Designing a minibinder against a Bacillaceae S1 domain

A phenylalanine on a loop, beside a small sheet bearing a second phenylalanine, a leucine and two arginines, marks this site on an S1 RNA-binding domain-containing protein from Bacillaceae. The binder is a helical chain of 65 residues. All structures and binding changes here are a computer model's estimates, not measurements.

Target: DVVEGTVQRLTDFGAFANVGGVDGLVHISRISHERVEQPSEVLEQAQKVKVKVISVDADKQRISLSIKAAQPGPWENVAGEIKVG

Starting binder: MSVEEIREAARRMLEEFLGKGDSSPEHLRMIRRLRKFLKFIEEEPQYADEVFEDVLERARRARNQ

Computed backbone of the complex, before any changes:
């Protein structure tokens, strides 16, 4: 499911985004299809982002999010194979 | 891995990089990252395992570079 979240805090390892009143972590590898060294390269506080919930651990109150997965697929990887190959 | 196992592994890695005395930018960046990681898992232990995989990959690259 794709939902809208608001970036709350940036860290070296990812960004925390609030979704429906609960914070989740967007791991740095899930922020963009391009390699990102720091989340601040592409995100800022209070930014609204579309995210997909990757996993939930209710006992630890851990919610893992992905901005990358909420986009309409990584068509770049498929488009070349379909047409021309 | 548990948070305790991850913390111990990260601490050993930090000691390894510090013990080499290597002042290359890659080594220094890795030392800084390991220190930040250890602080991060104290604040957000529930995300330690997810984040640790990236830390391991970067450490592998720093050892080779």
């Amino acid at each position: 499911d794709v939902v809208e979240g608001t970036v709350q805090r940036l860290t070296d390892f990812g960004a925390f985004a609030n979704v429906g009143g609960v914070d989740g972590l967007v791991h740095i590898s899930r922020i963009s299809h391009e390699r990102v060294e720091q989340p601040s390269e592409v995100l800022e506080q209070a930014q609204k982002v579309k995210v997909k919930v990757i996993s939930v651990d209710a006992d630890k109150q851990r919610i893992s999010l992905s901005i990358k997965a909420a986009q309409p697929g990584p068509w770049e990887n498929v488009a070349g194979e379909i047409k021309v190959g | 891995m548990s948070v305790e196992e991850i913390r111990e592994a990260a601490r050993r890695m930090l000691e390894e990089f510090l013990g080499k005395g290597d002042s290359s930018p890659e080594h220094l960046r890795m030392i800084r990252r390991l220190r930040k990681f250890l602080k991060f898992i104290e604040e957000e232990p529930q995300y330690a395992d997810e984040v640790f995989e990236d830390v391991l990959e970067r450490a592998r690259r720093a050892r080779n570079q």

The binder's second helix lies against the target's Asp12, Phe13 and Phe16, while its third reaches Leu25, His27, Arg30 and the strand from Arg62 to Ser64. Each round makes substitutions in the binder and compares the result with the working design, the best so far.

Round 1. p.Glu43Pro/p.Glu44Ser alters the end of the second helix, where Glu43 grazes the target's Arg9, and the following loop, where Glu44 forms a salt bridge with that arginine and rests on target Phe16. The pair is predicted to be strongly deleterious. No reliable binding geometry emerges. Proline, which lacks a backbone NH, may distort the turn, but its effect cannot be separated from the serine's.

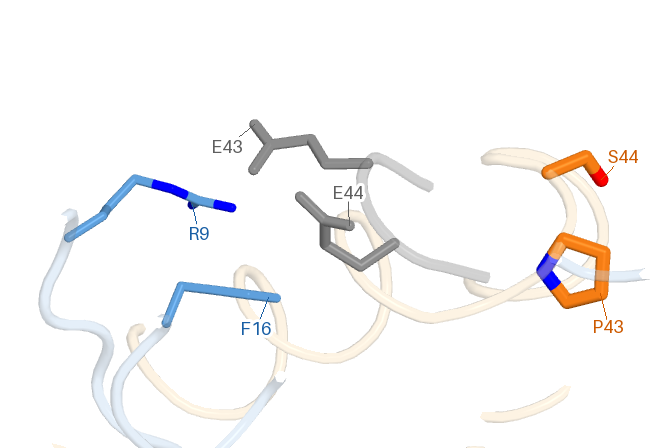
Binder p.Glu43Pro/p.Glu44Ser laid onto the earlier pose near target Arg9 and Phe16, with old side chains gray, new ones orange and target residues blue. These views use one predicted model apiece and draw its polar contacts as dashes; the description keeps to bonds found in a majority of the models.

Round 2. p.Arg33Glu/p.Phe40Leu changes two second-helix residues that touch the target's Phe13. Arg33 also hydrogen bonds to the backbone of target Asp12, and Phe40 reaches target Phe16. The predicted effect is deleterious, and the model cannot place the binder with confidence. A carboxylate near that aspartate and a smaller side chain between the target's rings are both plausible liabilities.

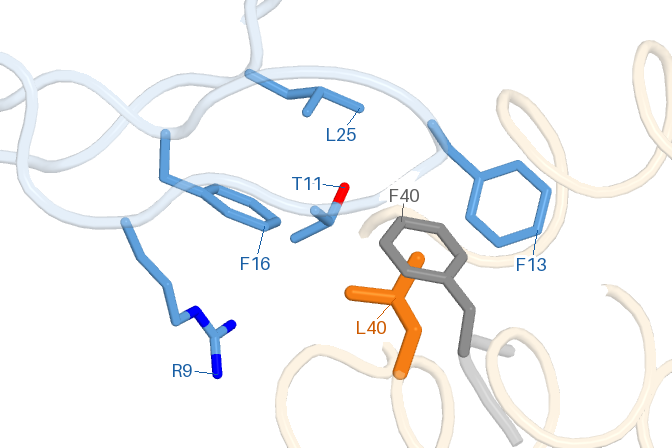
Binder p.Phe40Leu with target Arg9, Thr11, Phe13, Phe16 and Leu25.

Round 3. p.Gln46Ile falls early in the third helix, where the glutamine leans on the target's Arg62 and hydrogen bonds to it through its own backbone. This is predicted to be neutral. Isoleucine keeps both interactions, as one might expect when neither needs the side-chain amide. The working design keeps Gln46.

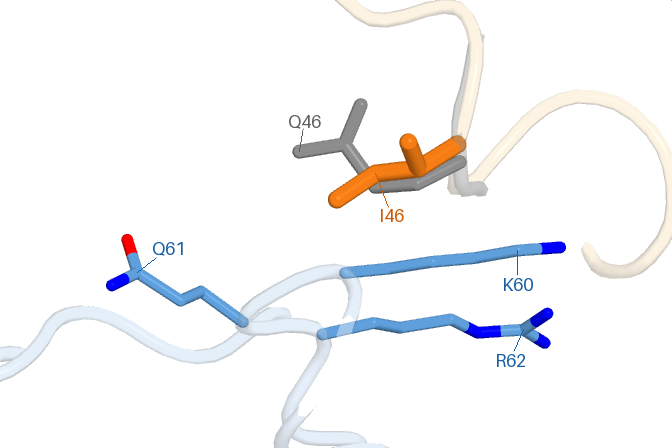
Binder p.Gln46Ile with target Lys60, Gln61 and Arg62.

Round 4. p.Tyr47Ile/p.Glu50Ile replaces neighbours on one face of the third helix. Tyr47 nestles among the target's Phe16, Leu25, Arg62 and Ile63, hydrogen bonding to the Ile63 backbone, while Glu50 touches target His27, pairs with Arg30 and hydrogen bonds to Ser64. The model predicts a severely deleterious result, with no dependable pose. Isoleucine offers neither hydroxyl nor charge, so extra hydrophobicity probably cannot make up for the polar interactions.

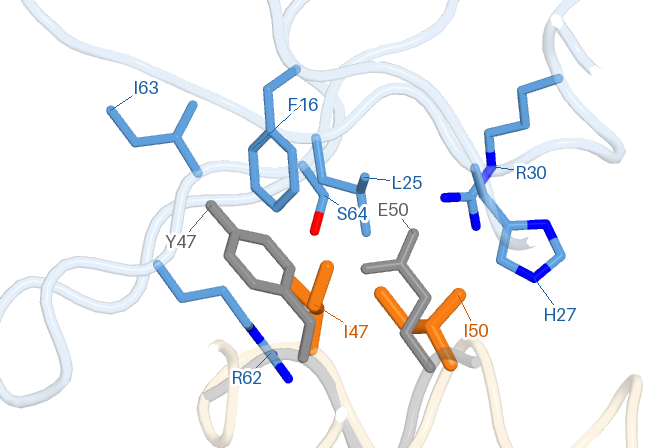
Binder p.Tyr47Ile/p.Glu50Ile laid onto the earlier pose, with target Phe16, Leu25, His27, Arg30 and Arg62 to Ser64.

Round 5. p.Arg33Gly/p.Val51His takes one residue from each contacting helix, both touching the target's Phe13, with Arg33 also bonded to the target Asp12 backbone. Together they are predicted to be highly deleterious, and the binder's placement becomes uncertain. Glycine may leave the ring uncovered, or the larger, more polar histidine may crowd it.

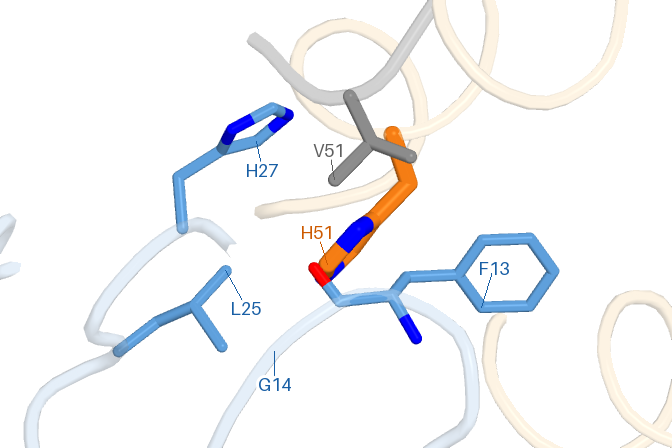
Binder p.Val51His with target Phe13, Gly14, Leu25 and His27.

Round 6. p.Glu44Asn returns to the loop glutamate that pairs with the target's Arg9 and lies against its Phe16. It is predicted to be beneficial and enters the working design. Asn44 keeps the Phe16 contact and gives up the salt bridge, so the contacts do not explain the gain. Asparagine often suits tight turns, which may help here. Loss of that bridge alone now seems an unlikely explanation for round 1.

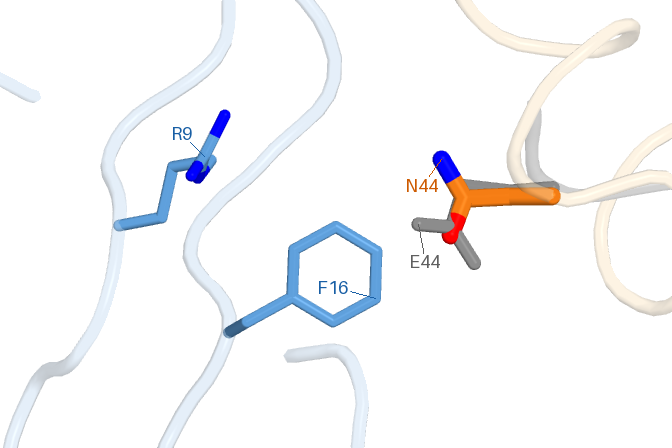
Binder p.Glu44Asn with target Arg9 and Phe16.

Round 7. p.Lys20Arg exchanges basic residues in the first helix, at a position with no persistent target contact. The prediction is neutral. Arginine stays clear of the target too, and the substitution is not kept.

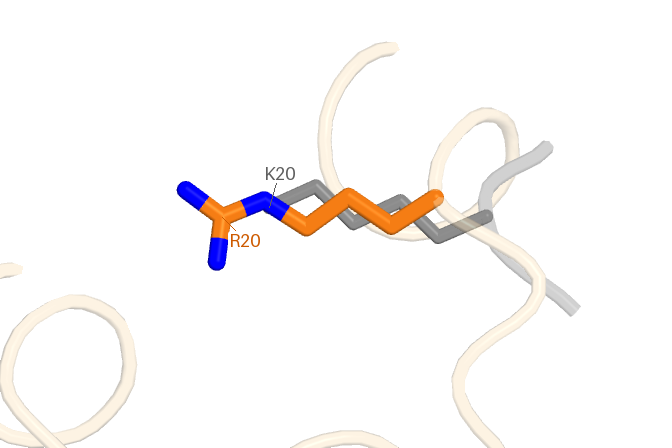
Binder p.Lys20Arg, with no target residue near enough to draw.

Round 8. p.Arg33Lys shortens the residue that covers the target's Phe13 and bonds to its Asp12 backbone. Predicted binding is essentially unchanged, so Arg33 stays. Lysine loses the hydrogen bond but still lies along the ring, suggesting that the hydrocarbon stem matters more here than the guanidinium tip.

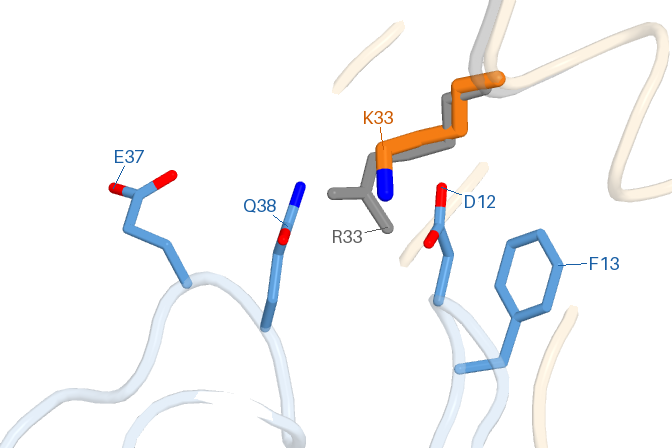
Binder p.Arg33Lys with target Asp12, Phe13, Glu37 and Gln38.

Round 9. p.Arg33Gln/p.Glu50Asp combines a change at that same arginine with shortening of Glu50, which in the working design touches the target's His27, bonds to Ser64 and pairs with both Arg30 and Arg62. The combination is predicted to be deleterious. Gln33 loses the backbone bond and only brushes target Phe13. Asp50 keeps its salt bridges but misses His27 and Ser64, and binder Arg58 parts from target Glu37. Reduced reach at either position could be responsible.

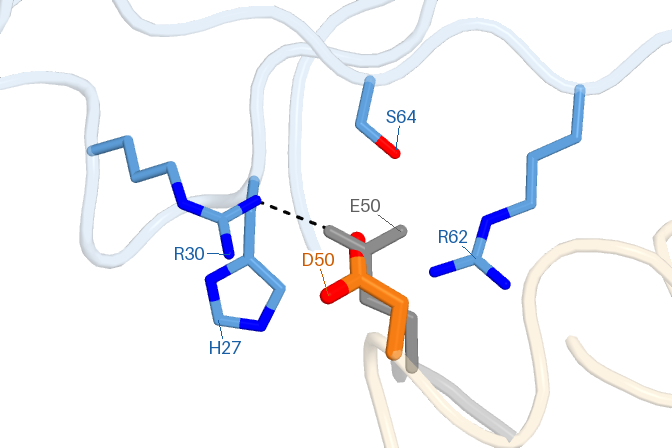
Binder p.Glu50Asp with target His27, Arg30, Arg62 and Ser64.

Round 10. p.Phe37Leu/p.Glu50Asp shortens the same glutamate and replaces a second-helix ring that contacts the target's Phe13. A deleterious effect is predicted. Leu37 still touches Phe13, but binder Arg33 loses hold of that ring and of target Asp12. Asp50 retains target Arg62 and Ser64, gains a backbone hydrogen bond to His27 and loses Arg30. Aspartate is common to this round and the previous one, which makes it suspect, though it is never tested alone.

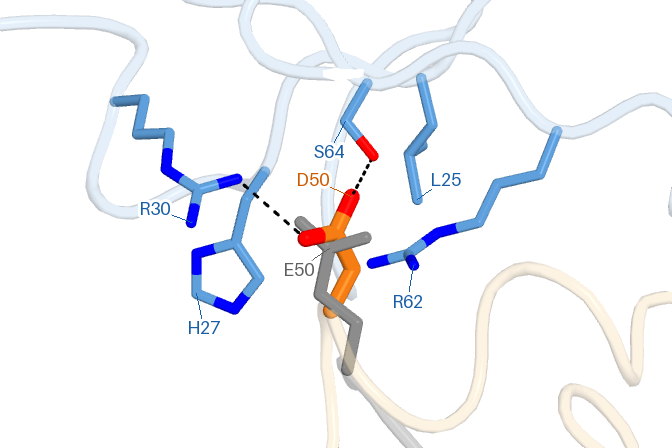
Binder p.Glu50Asp with target Leu25, His27, Arg30, Arg62 and Ser64.

Round 11. p.Phe40Met/p.Asp49Asn changes the ring now spanning the target's Thr11, Phe13 and Phe16, along with a third-helix aspartate paired with target Arg62. The variant is predicted to be strongly deleterious and has no trustworthy docked structure. Flexible methionine may fill the space less well than a flat ring, although a charge is removed at the same time.

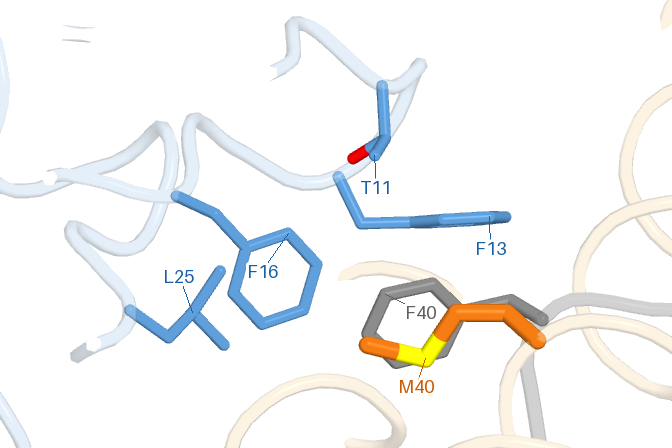
Binder p.Phe40Met with target Thr11, Phe13, Phe16 and Leu25.

Round 12. p.Lys36Ala/p.Asp49Glu involves Lys36 in the second helix, which pairs with the target's Asp12 and touches its Phe13, and Asp49, partner of target Arg62. The computed outcome is neutral, and neither is kept. Ala36 still meets Phe13, but the Asp12 bridge disappears, Glu49 finds no steady partner and binder Glu50 releases Arg62. These ion pairs appear dispensable, which shifts suspicion in round 11 toward the methionine.

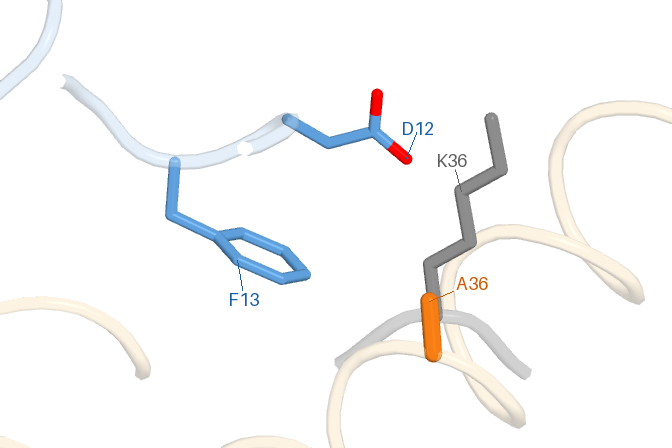
Binder p.Lys36Ala with target Asp12 and Phe13.

Round 13. p.Arg61Lys sits late in the third helix, where the binder's arginine approaches the like charge of target Arg35. It too is predicted to be neutral and is left behind. Lysine avoids the close approach, while binder Glu50 slips off target His27. Either both changes are minor or they offset each other.

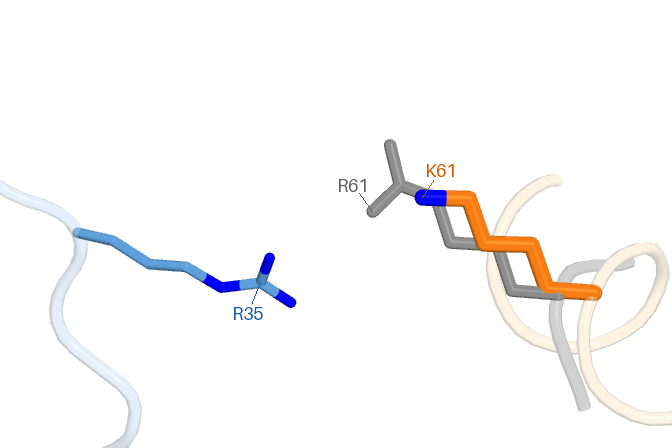
Binder p.Arg61Lys with target Arg35.

Round 14. p.Arg33Tyr/p.Asp54Gly replaces the arginine at the target's Asp12 and Phe13, plus a third-helix aspartate that lightly contacts target His27 and Ile28. The pair is predicted to be strongly beneficial, and both join the working design. Tyr33 lies against Phe13 without the backbone bond, and Gly54 makes no lasting contact. Binder Gln46 gains a hydrogen bond to the target Gln61 backbone, while binder Glu50 and Arg58 lose target His27 and Glu37, respectively. A ring may cover Phe13 better, or removing the aspartate may let the helix settle; neither substitution is isolated.

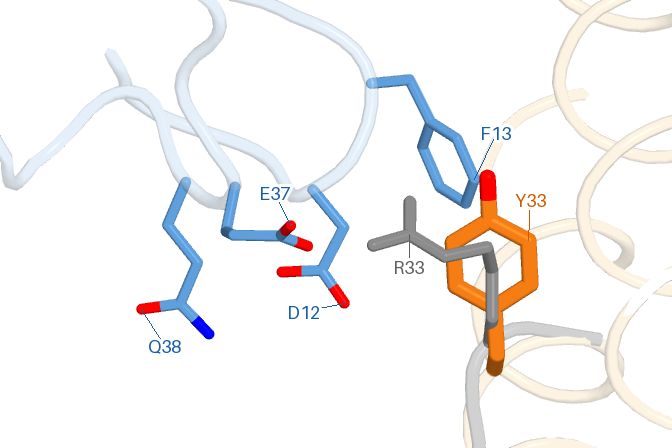
Binder p.Arg33Tyr with target Asp12, Phe13, Glu37 and Gln38.

Round 15. p.Tyr47Gln changes only the tyrosine lodged among the target's Phe16, Leu25, Arg62 and Ile63. The predicted effect is severely deleterious. Glutamine still touches Phe16 and Arg62 but loses Leu25 and Ile63, including the backbone bond. Binder Gln46 and Glu50 also lose interactions around target Arg62, and a new bond from binder Asn44 to target Arg9 does not compensate. Consistent with round 4, the position seems to need a long ring that fills the space and delivers a hydroxyl.

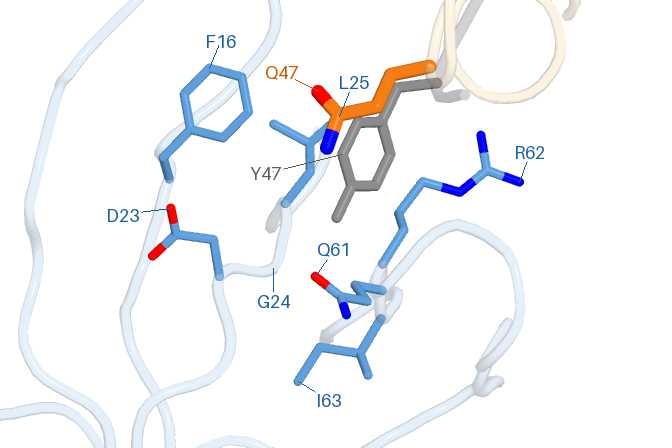
Binder p.Tyr47Gln with target Phe16, Leu25, Arg62, Ile63 and their neighbours.

Round 16. p.Phe40Leu/p.Gln46Asp alters the ring over the target's Thr11, Phe13 and Phe16, and the glutamine now touching target Lys60 and Arg62 and bonding to the Gln61 backbone. The result is predicted to be strongly deleterious. Leu40 loses Thr11, and Asp46 retains only Lys60. Binder Tyr47 stops nestling against target Ile63 and bonds to the Asp23 backbone, binder Glu50 releases target Arg62, and binder Glu43 and Asn44 engage target Arg9. The binder seems to shift, gaining polar contacts at the expense of fit, and either substitution could cause that.

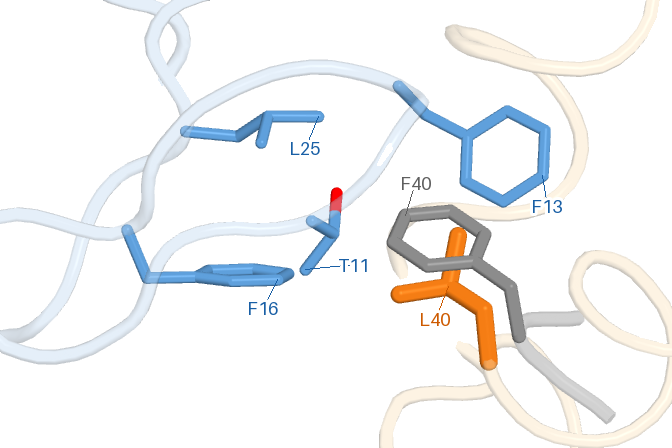
Binder p.Phe40Leu with target Thr11, Phe13, Phe16 and Leu25.

Round 17. p.Leu18Ile swaps isomers in the first helix, where the leucine has no regular target contact. The model predicts no appreciable effect. Isoleucine makes no contact either, and the working design keeps leucine.

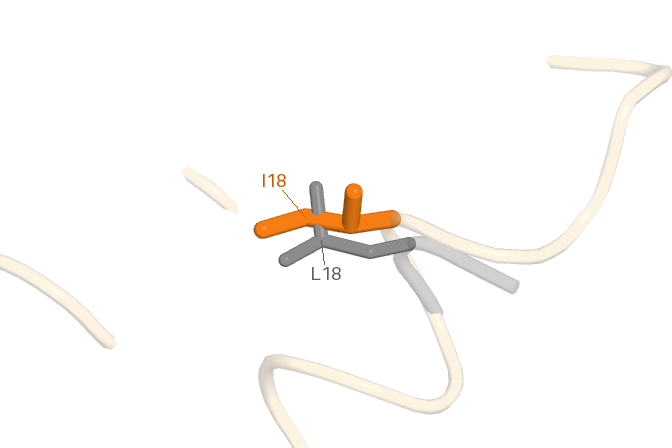
Binder p.Leu18Ile, with no target residue close enough to show.

Round 18. p.Leu18Ile/p.Ala62Val repeats that swap and enlarges an alanine near the binder's C terminus, also off the interface. This is predicted to be neutral and is not carried forward. Neither new residue engages the target. The bond from binder Gln46 to the target Gln61 backbone vanishes without evident cost, so it probably does not explain round 14.

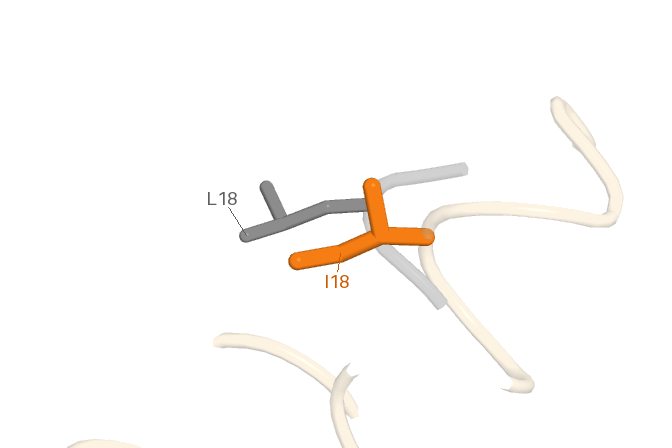
Binder p.Leu18Ile, drawn without target residues because none is nearby.

Round 19. p.Glu26Ala removes a charge early in the second helix, from a residue with no stable target partner. Neutral is again the prediction, and Glu26 stays. Alanine suits a helix and likewise leaves the target untouched.

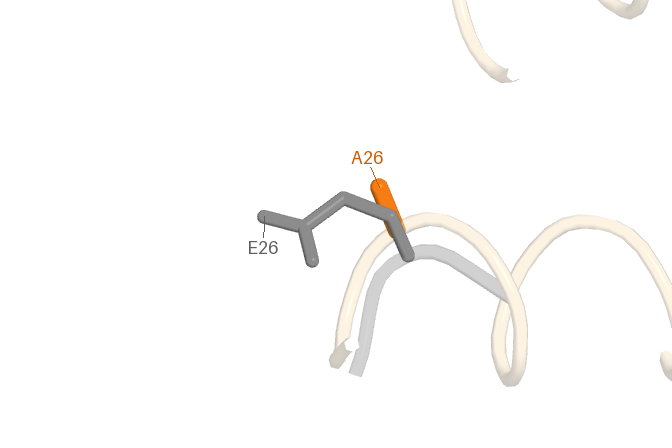
Binder p.Glu26Ala, with no target residue in drawing range.

The best design overall is that of round 14, carrying p.Arg33Tyr/p.Glu44Asn/p.Asp54Gly. It is predicted to be a large improvement on the start, with a confidently modelled interface.

Final binder: MSVEEIREAARRMLEEFLGKGDSSPEHLRMIRYLRKFLKFIEENPQYADEVFEGVLERARRARNQ

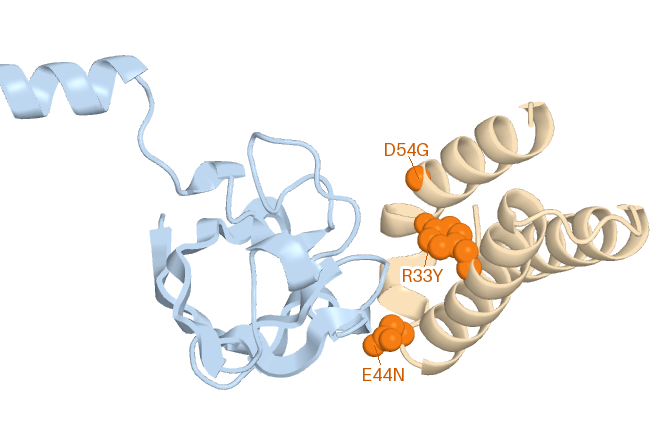
The final complex, with target pale blue, binder pale orange and side chains that differ from the start as orange spheres.

For this target, the predictions favor close hydrophobic cover of its two phenylalanines. The binder surrounds target Phe13 with Tyr33, Lys36, Phe37, Phe40 and Val51, and meets target Phe16 with Phe40, Asn44 and Tyr47. Tyr47 has the clearest support, with its ring against target Leu25 and its hydrogen bond to the Ile63 backbone. Phenylalanine is favored at binder position 40, since every variant replacing it fares worse, though always with a second substitution present. The same caveat applies to keeping Phe37, the small nonpolar Val51, and Glu50, whose length and charge suit the target's Arg30, Arg62 and Ser64.

Binder position 33 appears to need a long stem or a ring against target Phe13, and does best as tyrosine together with Gly54. Asparagine is preferred to glutamate at binder position 44, and position 46 tolerates isoleucine in the starting design. The predictions argue against shrinking the central aromatic residues, shortening Glu50 or removing its charge, or trading fit for peripheral salt bridges, several of which disappear at no computed cost. The substitutions tried away from the interface offer no predicted gain.